Fitting a helical minibinder to an ankyrin surface

A protein surface that mixes hydrocarbon with charge poses a chemical problem. Covering its nonpolar side chains releases water and favors association, but covering a charged neighbor is costly unless that group finds a new partner. The target here, an ankyrin from Kurthia, has such a surface near its N-terminus, and the binder is an 86-residue miniprotein.

The target sequence is: MKELIRPFIIAAHGDYDIVEHLLNIEPSLAFVEMDWGAGDIESGLAAAAHTGSRDIAELLLKKGAKKTLFSQAMLGDLNFVEMALDDNPMLLHAKGAHGIALIRHAERGGFEAEPVLEYLNQLMEREKFQCQ

The starting binder is: QTLKELKKEAEDLKDEFDKIADEYFDDPDGDYNDDGFWQFMLTFEFLQEVLDAAEDDDVDIEKLKKYIKVIKLMIKKLKREIKKRQ

All structures and effects on binding described here are computed, and none has been tested in an experiment. In each round a script edits the parent, meaning the best binder so far. The first parent is the starting design, which has no reliable predicted placement on the target.

Round 1 combines p.Trp38Phe, p.Phe46Leu and p.Lys66Gln, and the variant ranks higher, becoming the parent. The binder now settles into a defined position. On its second helix, Leu46 rests against target Pro7, while Phe38 only grazes target Ile10 and Asp15. On its third helix, Gln66 meets target Ile25. Smaller side chains at 38 and 46 may let the helix approach more closely, though no single edit can be credited.

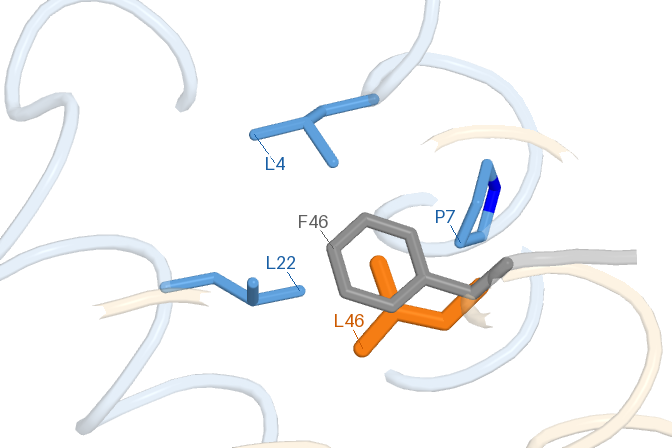
The p.Phe46Leu edit is shown with the old side chain in gray, the new one in orange, and target Leu4, Pro7 and Leu22 in blue. Each close-up shows one of several predicted models, with close polar atoms joined by dashes; the text goes by what most predictions agree on, which may be fewer bonds.

Round 2 tries p.Ala53Arg with p.Gln66Arg, a pair expected to reduce affinity sharply. In the parent, Ala53 brushes target Met1 and Glu3, and Gln66 lies against target Ile25. With the arginines, no convincing complex emerges. Although the target has acidic groups nearby, long cationic side chains may be hard to accommodate at one or both positions.

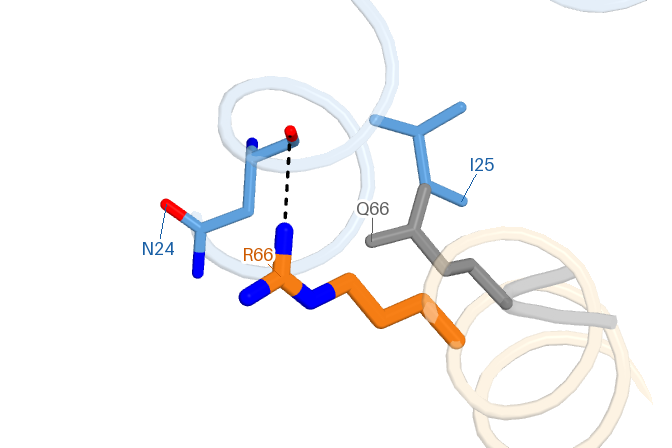
The p.Gln66Arg edit appears beside target Asn24 and Ile25.

Round 3 makes p.Leu73Phe and p.Arg85Leu and ranks lower, so the parent stays. Binder Phe73 keeps the leucine's contacts with target Ile18 and His21 and adds Asp17, while position 85 has no lasting contact in either form. Elsewhere, binder Phe38 gains packing against target Ile10, but binder Glu45 leaves target Pro7 and binder Tyr67 loses its hydrogen bond to target Glu26. Those losses may outweigh the gains.

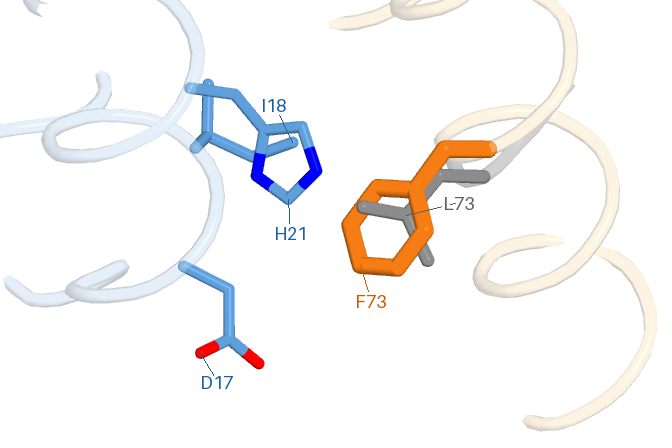
The p.Leu73Phe edit is drawn with target Asp17, Ile18 and His21.

Round 4 brings p.Leu42Tyr, p.Leu46Phe and p.Gln66Asn, together predicted to be very harmful. The parent's Leu42 sits on the second helix, nestled among target Pro7, Ile10, Ala11, Asp15 and Ile18, with binder Leu46 sharing Pro7. The variant cannot be placed with confidence. The aromatic rings might crowd this patch, and the shorter asparagine might fall short of target Ile25.

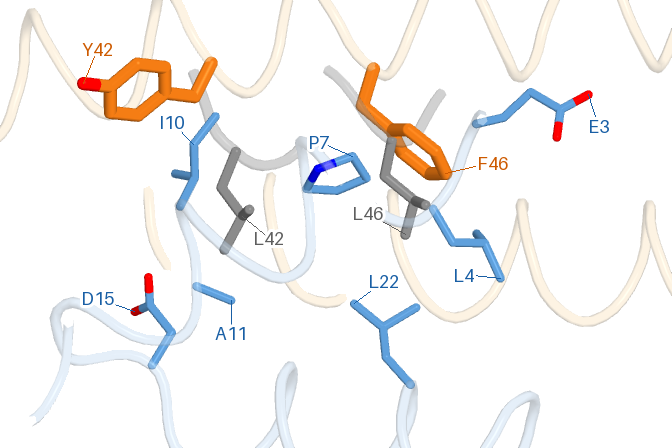
The p.Leu42Tyr and p.Leu46Phe edits are shown near target Leu4, Pro7, Ile10, Ala11, Asp15 and Leu22.

Round 5 makes one edit, p.Ala53Ile, which is expected to enhance affinity greatly and is carried forward. Where alanine only skimmed the target's N-terminus, isoleucine reaches from the second helix to press against target Glu3 and Leu4. Its branched hydrocarbon probably fills space that a methyl group leaves open. The gain comes despite losses on the binder's third helix: Lys63 packing and the Tyr67 hydrogen bond at target Glu26, and a salt bridge from Lys77 to target Asp17.

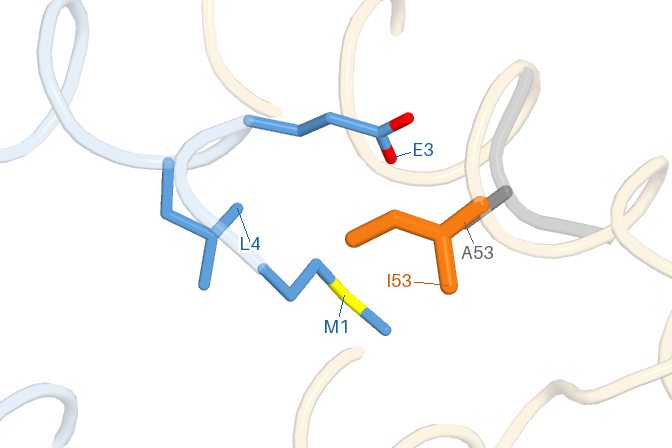
The p.Ala53Ile edit appears with target Met1, Glu3 and Leu4.

Round 6 combines p.Leu42Phe, p.Lys63Asn and p.Leu73Ser and ranks far lower than the new parent. No dependable binding arrangement remains. The parent's Lys63 touches target Ile25 and still forms a salt bridge with Glu26, which neutral asparagine cannot do. Serine offers target His21 less surface than leucine, and the ring at 42 adds bulk. Any of these could contribute.

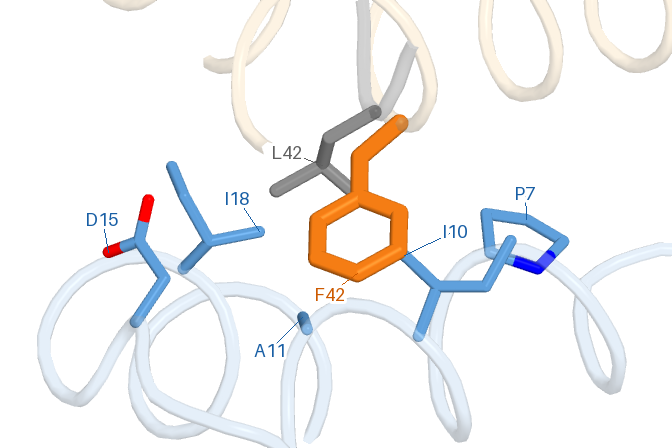
The p.Leu42Phe edit is overlaid on the parent's pose, among target Pro7, Ile10, Ala11, Asp15 and Ile18.

Round 7 pairs p.Leu42Phe with p.Tyr67Met, and this variant is predicted to bind much more weakly. It too lacks a settled position. The recurring trouble with aromatics at 42 suggests a space sized for leucine, but replacing binder Tyr67 also removes a ring that lies against target Leu4 and Ile25.

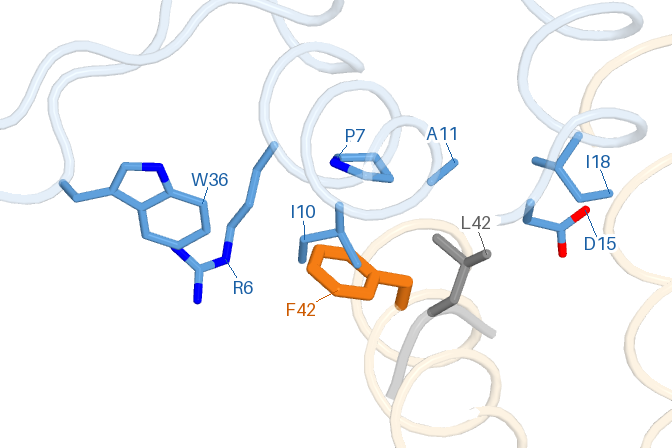
The p.Leu42Phe edit is superimposed on the parent's pose, near target Arg6, Pro7, Ile10, Ala11, Asp15 and Ile18.

Round 8 tests p.Ile53Val, which is expected to reduce affinity substantially. Valine is just one carbon smaller, yet it keeps no steady hold on target Glu3 or Leu4, and binder Glu45 slips off target Pro7. Binder Lys63 and Tyr67 regain contacts with target Glu26 without making up the difference. This mirrors round 5 and suggests that reach at 53 matters more than those contacts.

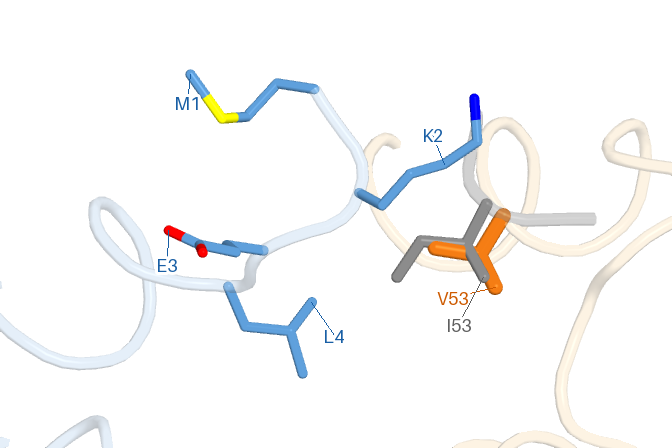
The p.Ile53Val edit is shown beside target Met1, Lys2, Glu3 and Leu4.

In round 9, p.Gln66Val is predicted to be strongly harmful. Glutamine lies against target Ile25, whereas the valine variant has no well-defined docking. A hydrophobic neighbor thus does not guarantee that a hydrophobic replacement will fit. Valine is shorter and branches close to the backbone, which may cost both reach and helix stability.

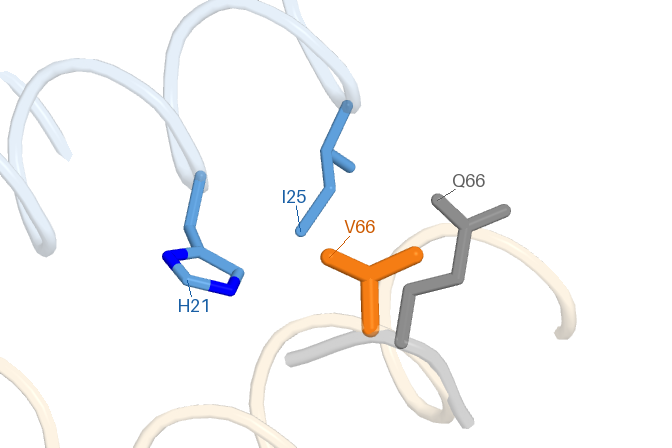
The p.Gln66Val edit is laid onto the parent's pose, with target His21 and Ile25.

Round 10 introduces p.Lys63Ala and ranks much lower. The lysine's packing against target Ile25 and salt bridge to Glu26 disappear, and the binder shifts, bringing Ala63 to target Glu3 and Leu4. Binder Phe38 and Leu46 find new contacts, but Leu42 loses target Pro7, Ala11 and Asp15. The lysine appears to help hold the whole interface in register.

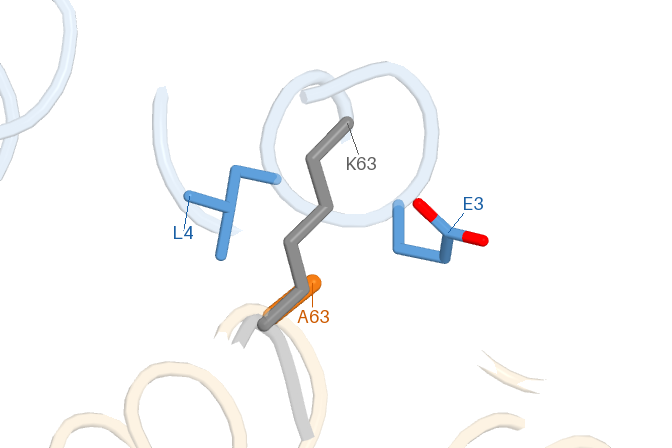
The p.Lys63Ala edit is shown near target Glu3 and Leu4, with the parent laid onto the variant's pose.

With p.Phe38Val, the round 11 design is predicted to bind far more weakly. The parent's Phe38 leans on Asp15 in a target loop, and without the ring the binder's placement becomes uncertain. Valine may be too short for this spot, although so modest a contact does not fully explain the size of the drop.

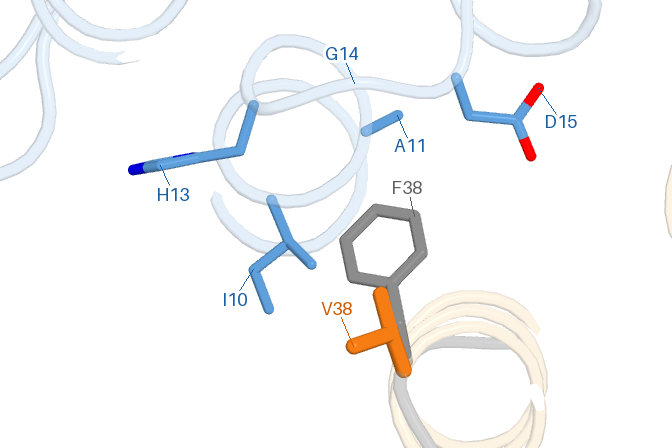
The p.Phe38Val edit is overlaid on the parent's pose, beside target Ile10, Ala11, His13, Gly14 and Asp15.

Round 12 joins p.Leu42Met to p.Glu45Ser and is expected to reduce affinity markedly. Methionine keeps target Ile10, Ala11 and Asp15 but misses Pro7 and Ile18. Serine still touches target Arg6 and Pro7, but gives up Ile10 and the salt bridge to Arg6. New packing from binder Phe38 to target His13, and from binder Val70 and Leu73 to target Ile18, apparently cannot compensate.

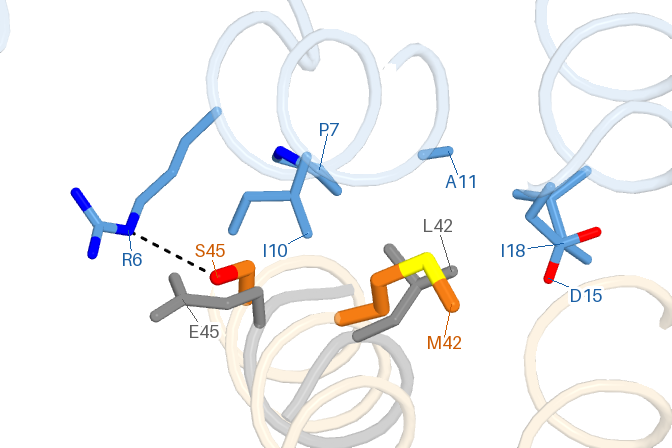
The p.Leu42Met and p.Glu45Ser edits appear with target Arg6, Pro7, Ile10, Ala11, Asp15 and Ile18.

Round 13 applies p.Phe38Leu, p.Glu49Lys and p.Leu73Pro, and the result ranks far lower. No trustworthy complex is found, and each edit offers a possible reason. Leucine removes the ring beside target Asp15, lysine reverses the charge of a side chain that lies along target Glu3 and Pro7, and proline could disrupt the third helix where it meets target His21.

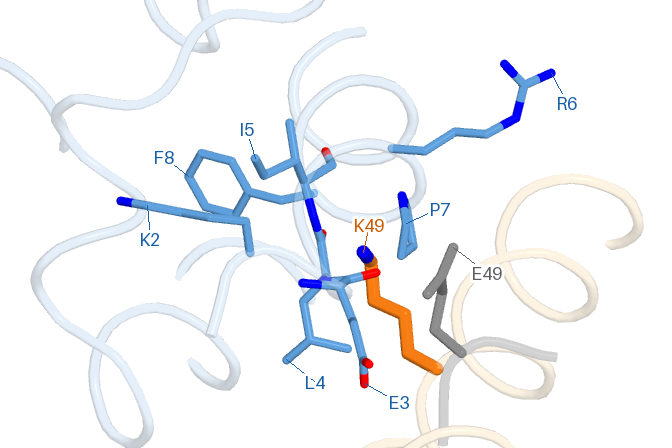
The p.Glu49Lys edit is placed on the parent's pose, alongside target residues Lys2 through Phe8.

In round 14, p.Leu42Val, p.Glu45Val and p.Val70Asn are predicted to be highly harmful as a set. The binder loses its defined seat. Plausible causes are a shorter side chain in the patch around target Ile10, the missing charge opposite target Arg6, and a polar amide where binder Val70 rested on target His21.

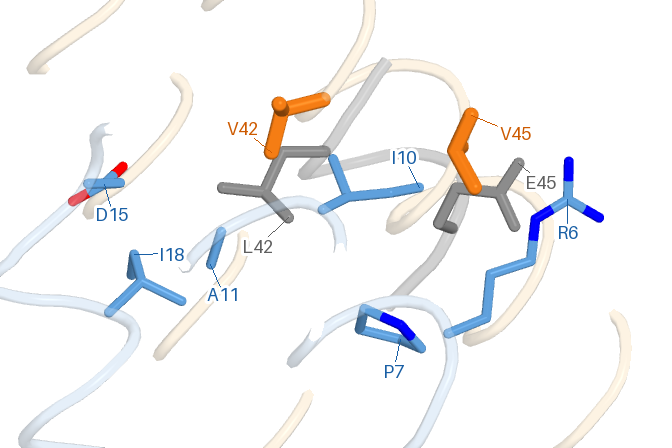
The p.Leu42Val and p.Glu45Val edits are drawn with target Arg6, Pro7, Ile10, Ala11, Asp15 and Ile18.

Round 15 tries p.Leu42Lys, p.Glu45Asp and p.Asp52Glu, and much weaker binding is predicted. Again the placement is unresolved. Lysine would bring a charge into the largely nonpolar surroundings of 42, and aspartate has less reach toward target Arg6 than glutamate. Binder Asp52 has no stable target contact to lose.

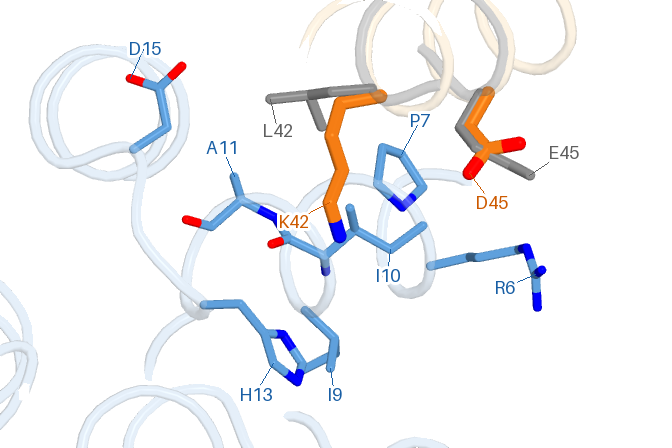
The p.Leu42Lys and p.Glu45Asp edits are overlaid on the parent's pose, near target Arg6, Pro7, Ile10, Ala11 and Asp15.

Round 16 combines p.Gly36Ile, p.Glu49Asp and p.Ile53Leu and ranks much lower. The variant has no clear binding geometry. Binder Gly36 makes no persistent target contact, so suspicion falls more naturally on shortening 49 beside target Glu3 and Pro7, or reshaping 53 beside Glu3 and Leu4. The effects cannot be separated, however.

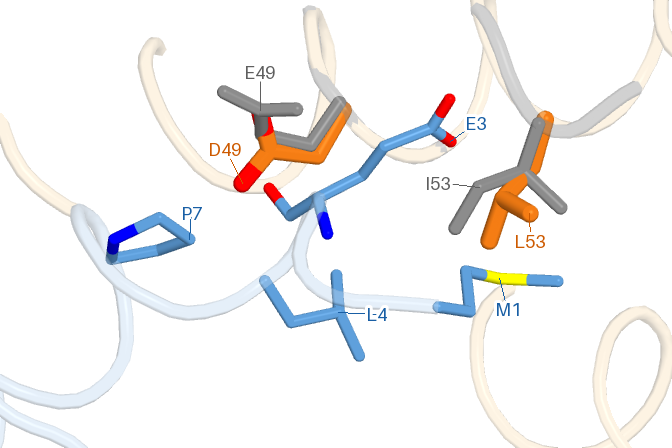
The p.Glu49Asp and p.Ile53Leu edits are superimposed on the parent's pose, with target Met1, Glu3, Leu4 and Pro7.

Round 17 pairs p.Leu73Phe with p.Lys77Arg and is predicted to bind much more tightly, so both edits enter the parent. Leucine touched only target His21, while the broad ring also covers Asp17 and Ile18. Arginine preserves the salt bridge to target Asp15 and adds packing against Ile18. Binder Lys63 packing and the Tyr67 hydrogen bond return at target Glu26, though binder Gln39 loses a hydrogen bond to target Asp15. Round 3 also included Phe73, with a different parent and partner edit, so either its value depends on context or Arg77 supplies much of the gain.

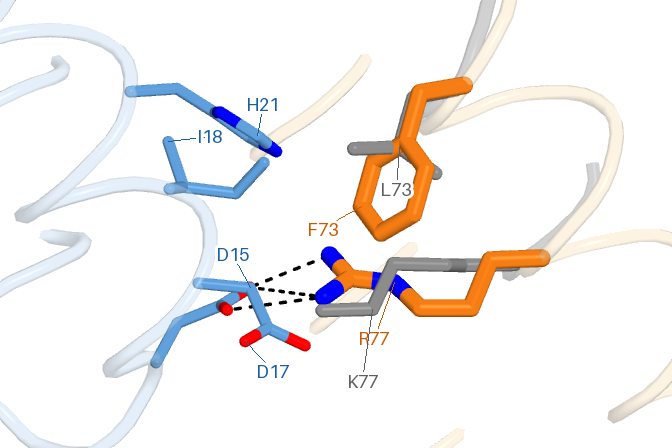
The p.Lys77Arg and p.Leu73Phe edits are shown with target Asp15, Asp17, Ile18 and His21.

Round 18 makes p.Gln48Lys, which is predicted to be harmless but brings no clear benefit, and the parent is kept. Neither side chain engages the target steadily, which probably explains the tolerance. A contact between binder Ile53 and target Met1 is lost with little apparent effect.

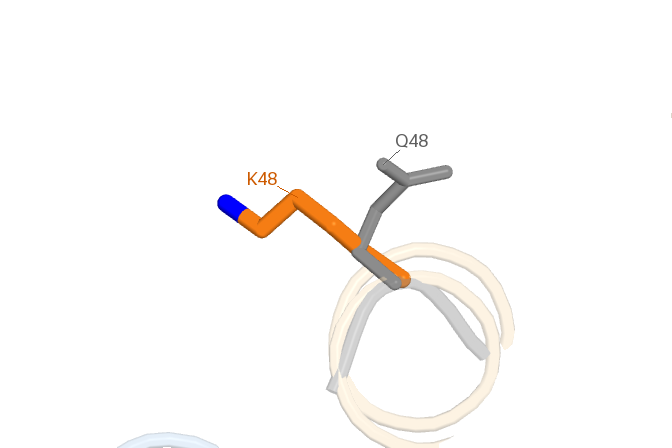
The p.Gln48Lys edit is shown with no target residue close enough to draw.

Round 19 brings p.Glu45Pro, p.Glu49Met and p.Phe73Tyr, a combination expected to reduce affinity greatly. Proline forfeits the salt bridge to target Arg6, scarcely reaches Pro7 and may distort the second helix. Methionine trades target Pro7 for Leu4, while binder Ile53 loses target Met1 and Leu4. Tyrosine gains a hydrogen bond to target Asp17 but lets go of His21.

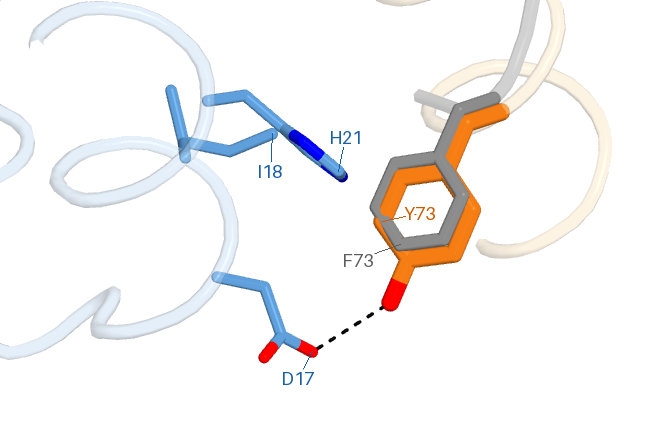
The p.Phe73Tyr edit appears beside target Asp17, Ile18 and His21.

The best design is the one from round 17, which ranks far higher than the start and has a confidently predicted interface. It carries p.Trp38Phe, p.Phe46Leu, p.Ala53Ile, p.Lys66Gln, p.Leu73Phe and p.Lys77Arg.

Its sequence is: QTLKELKKEAEDLKDEFDKIADEYFDDPDGDYNDDGFFQFMLTFELLQEVLDIAEDDDVDIEKLKQYIKVIKFMIKRLKREIKKRQ

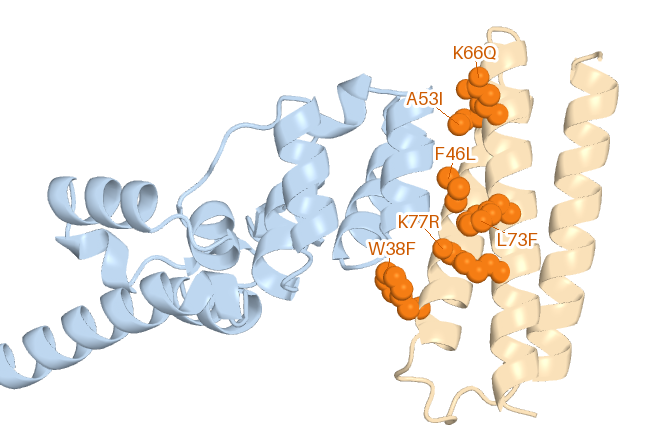
The final complex is shown with the target in pale blue, the binder in pale orange, and side chains that differ from the start as orange spheres.

For this target, the predictions favor two helices that present closely fitted nonpolar side chains, with charged partners around them. On the binder's second helix, that means Leu42 in the patch around target Pro7, Ile10 and Ile18, Leu46 against target Pro7 and Leu22, and the Phe38 ring by target Ile10 and Asp15. Binder Glu45 pairs with target Arg6, and binder Glu49 lies along target Glu3 and Pro7. Isoleucine at 53, reaching target Met1, Glu3 and Leu4, gives the clearest individual gain.

On the third helix, the favored binder offers Lys63 and Tyr67 to target Glu26, and Gln66 to target Ile25. Its Val70, Phe73 and Met74 cover the surface around target Ile18 and His21, and its Arg77 pairs with target Asp15.

Single edits argue against valine at binder positions 38, 53 and 66 and against alanine at 63. With less certainty, combined edits argue against replacing Leu42, Glu45 or Glu49, putting arginines at 53 and 66, or introducing proline into either helix. Throughout, the predictions favor side chains of suitable length and shape, and a new contact often fails to repay the loss of an established one.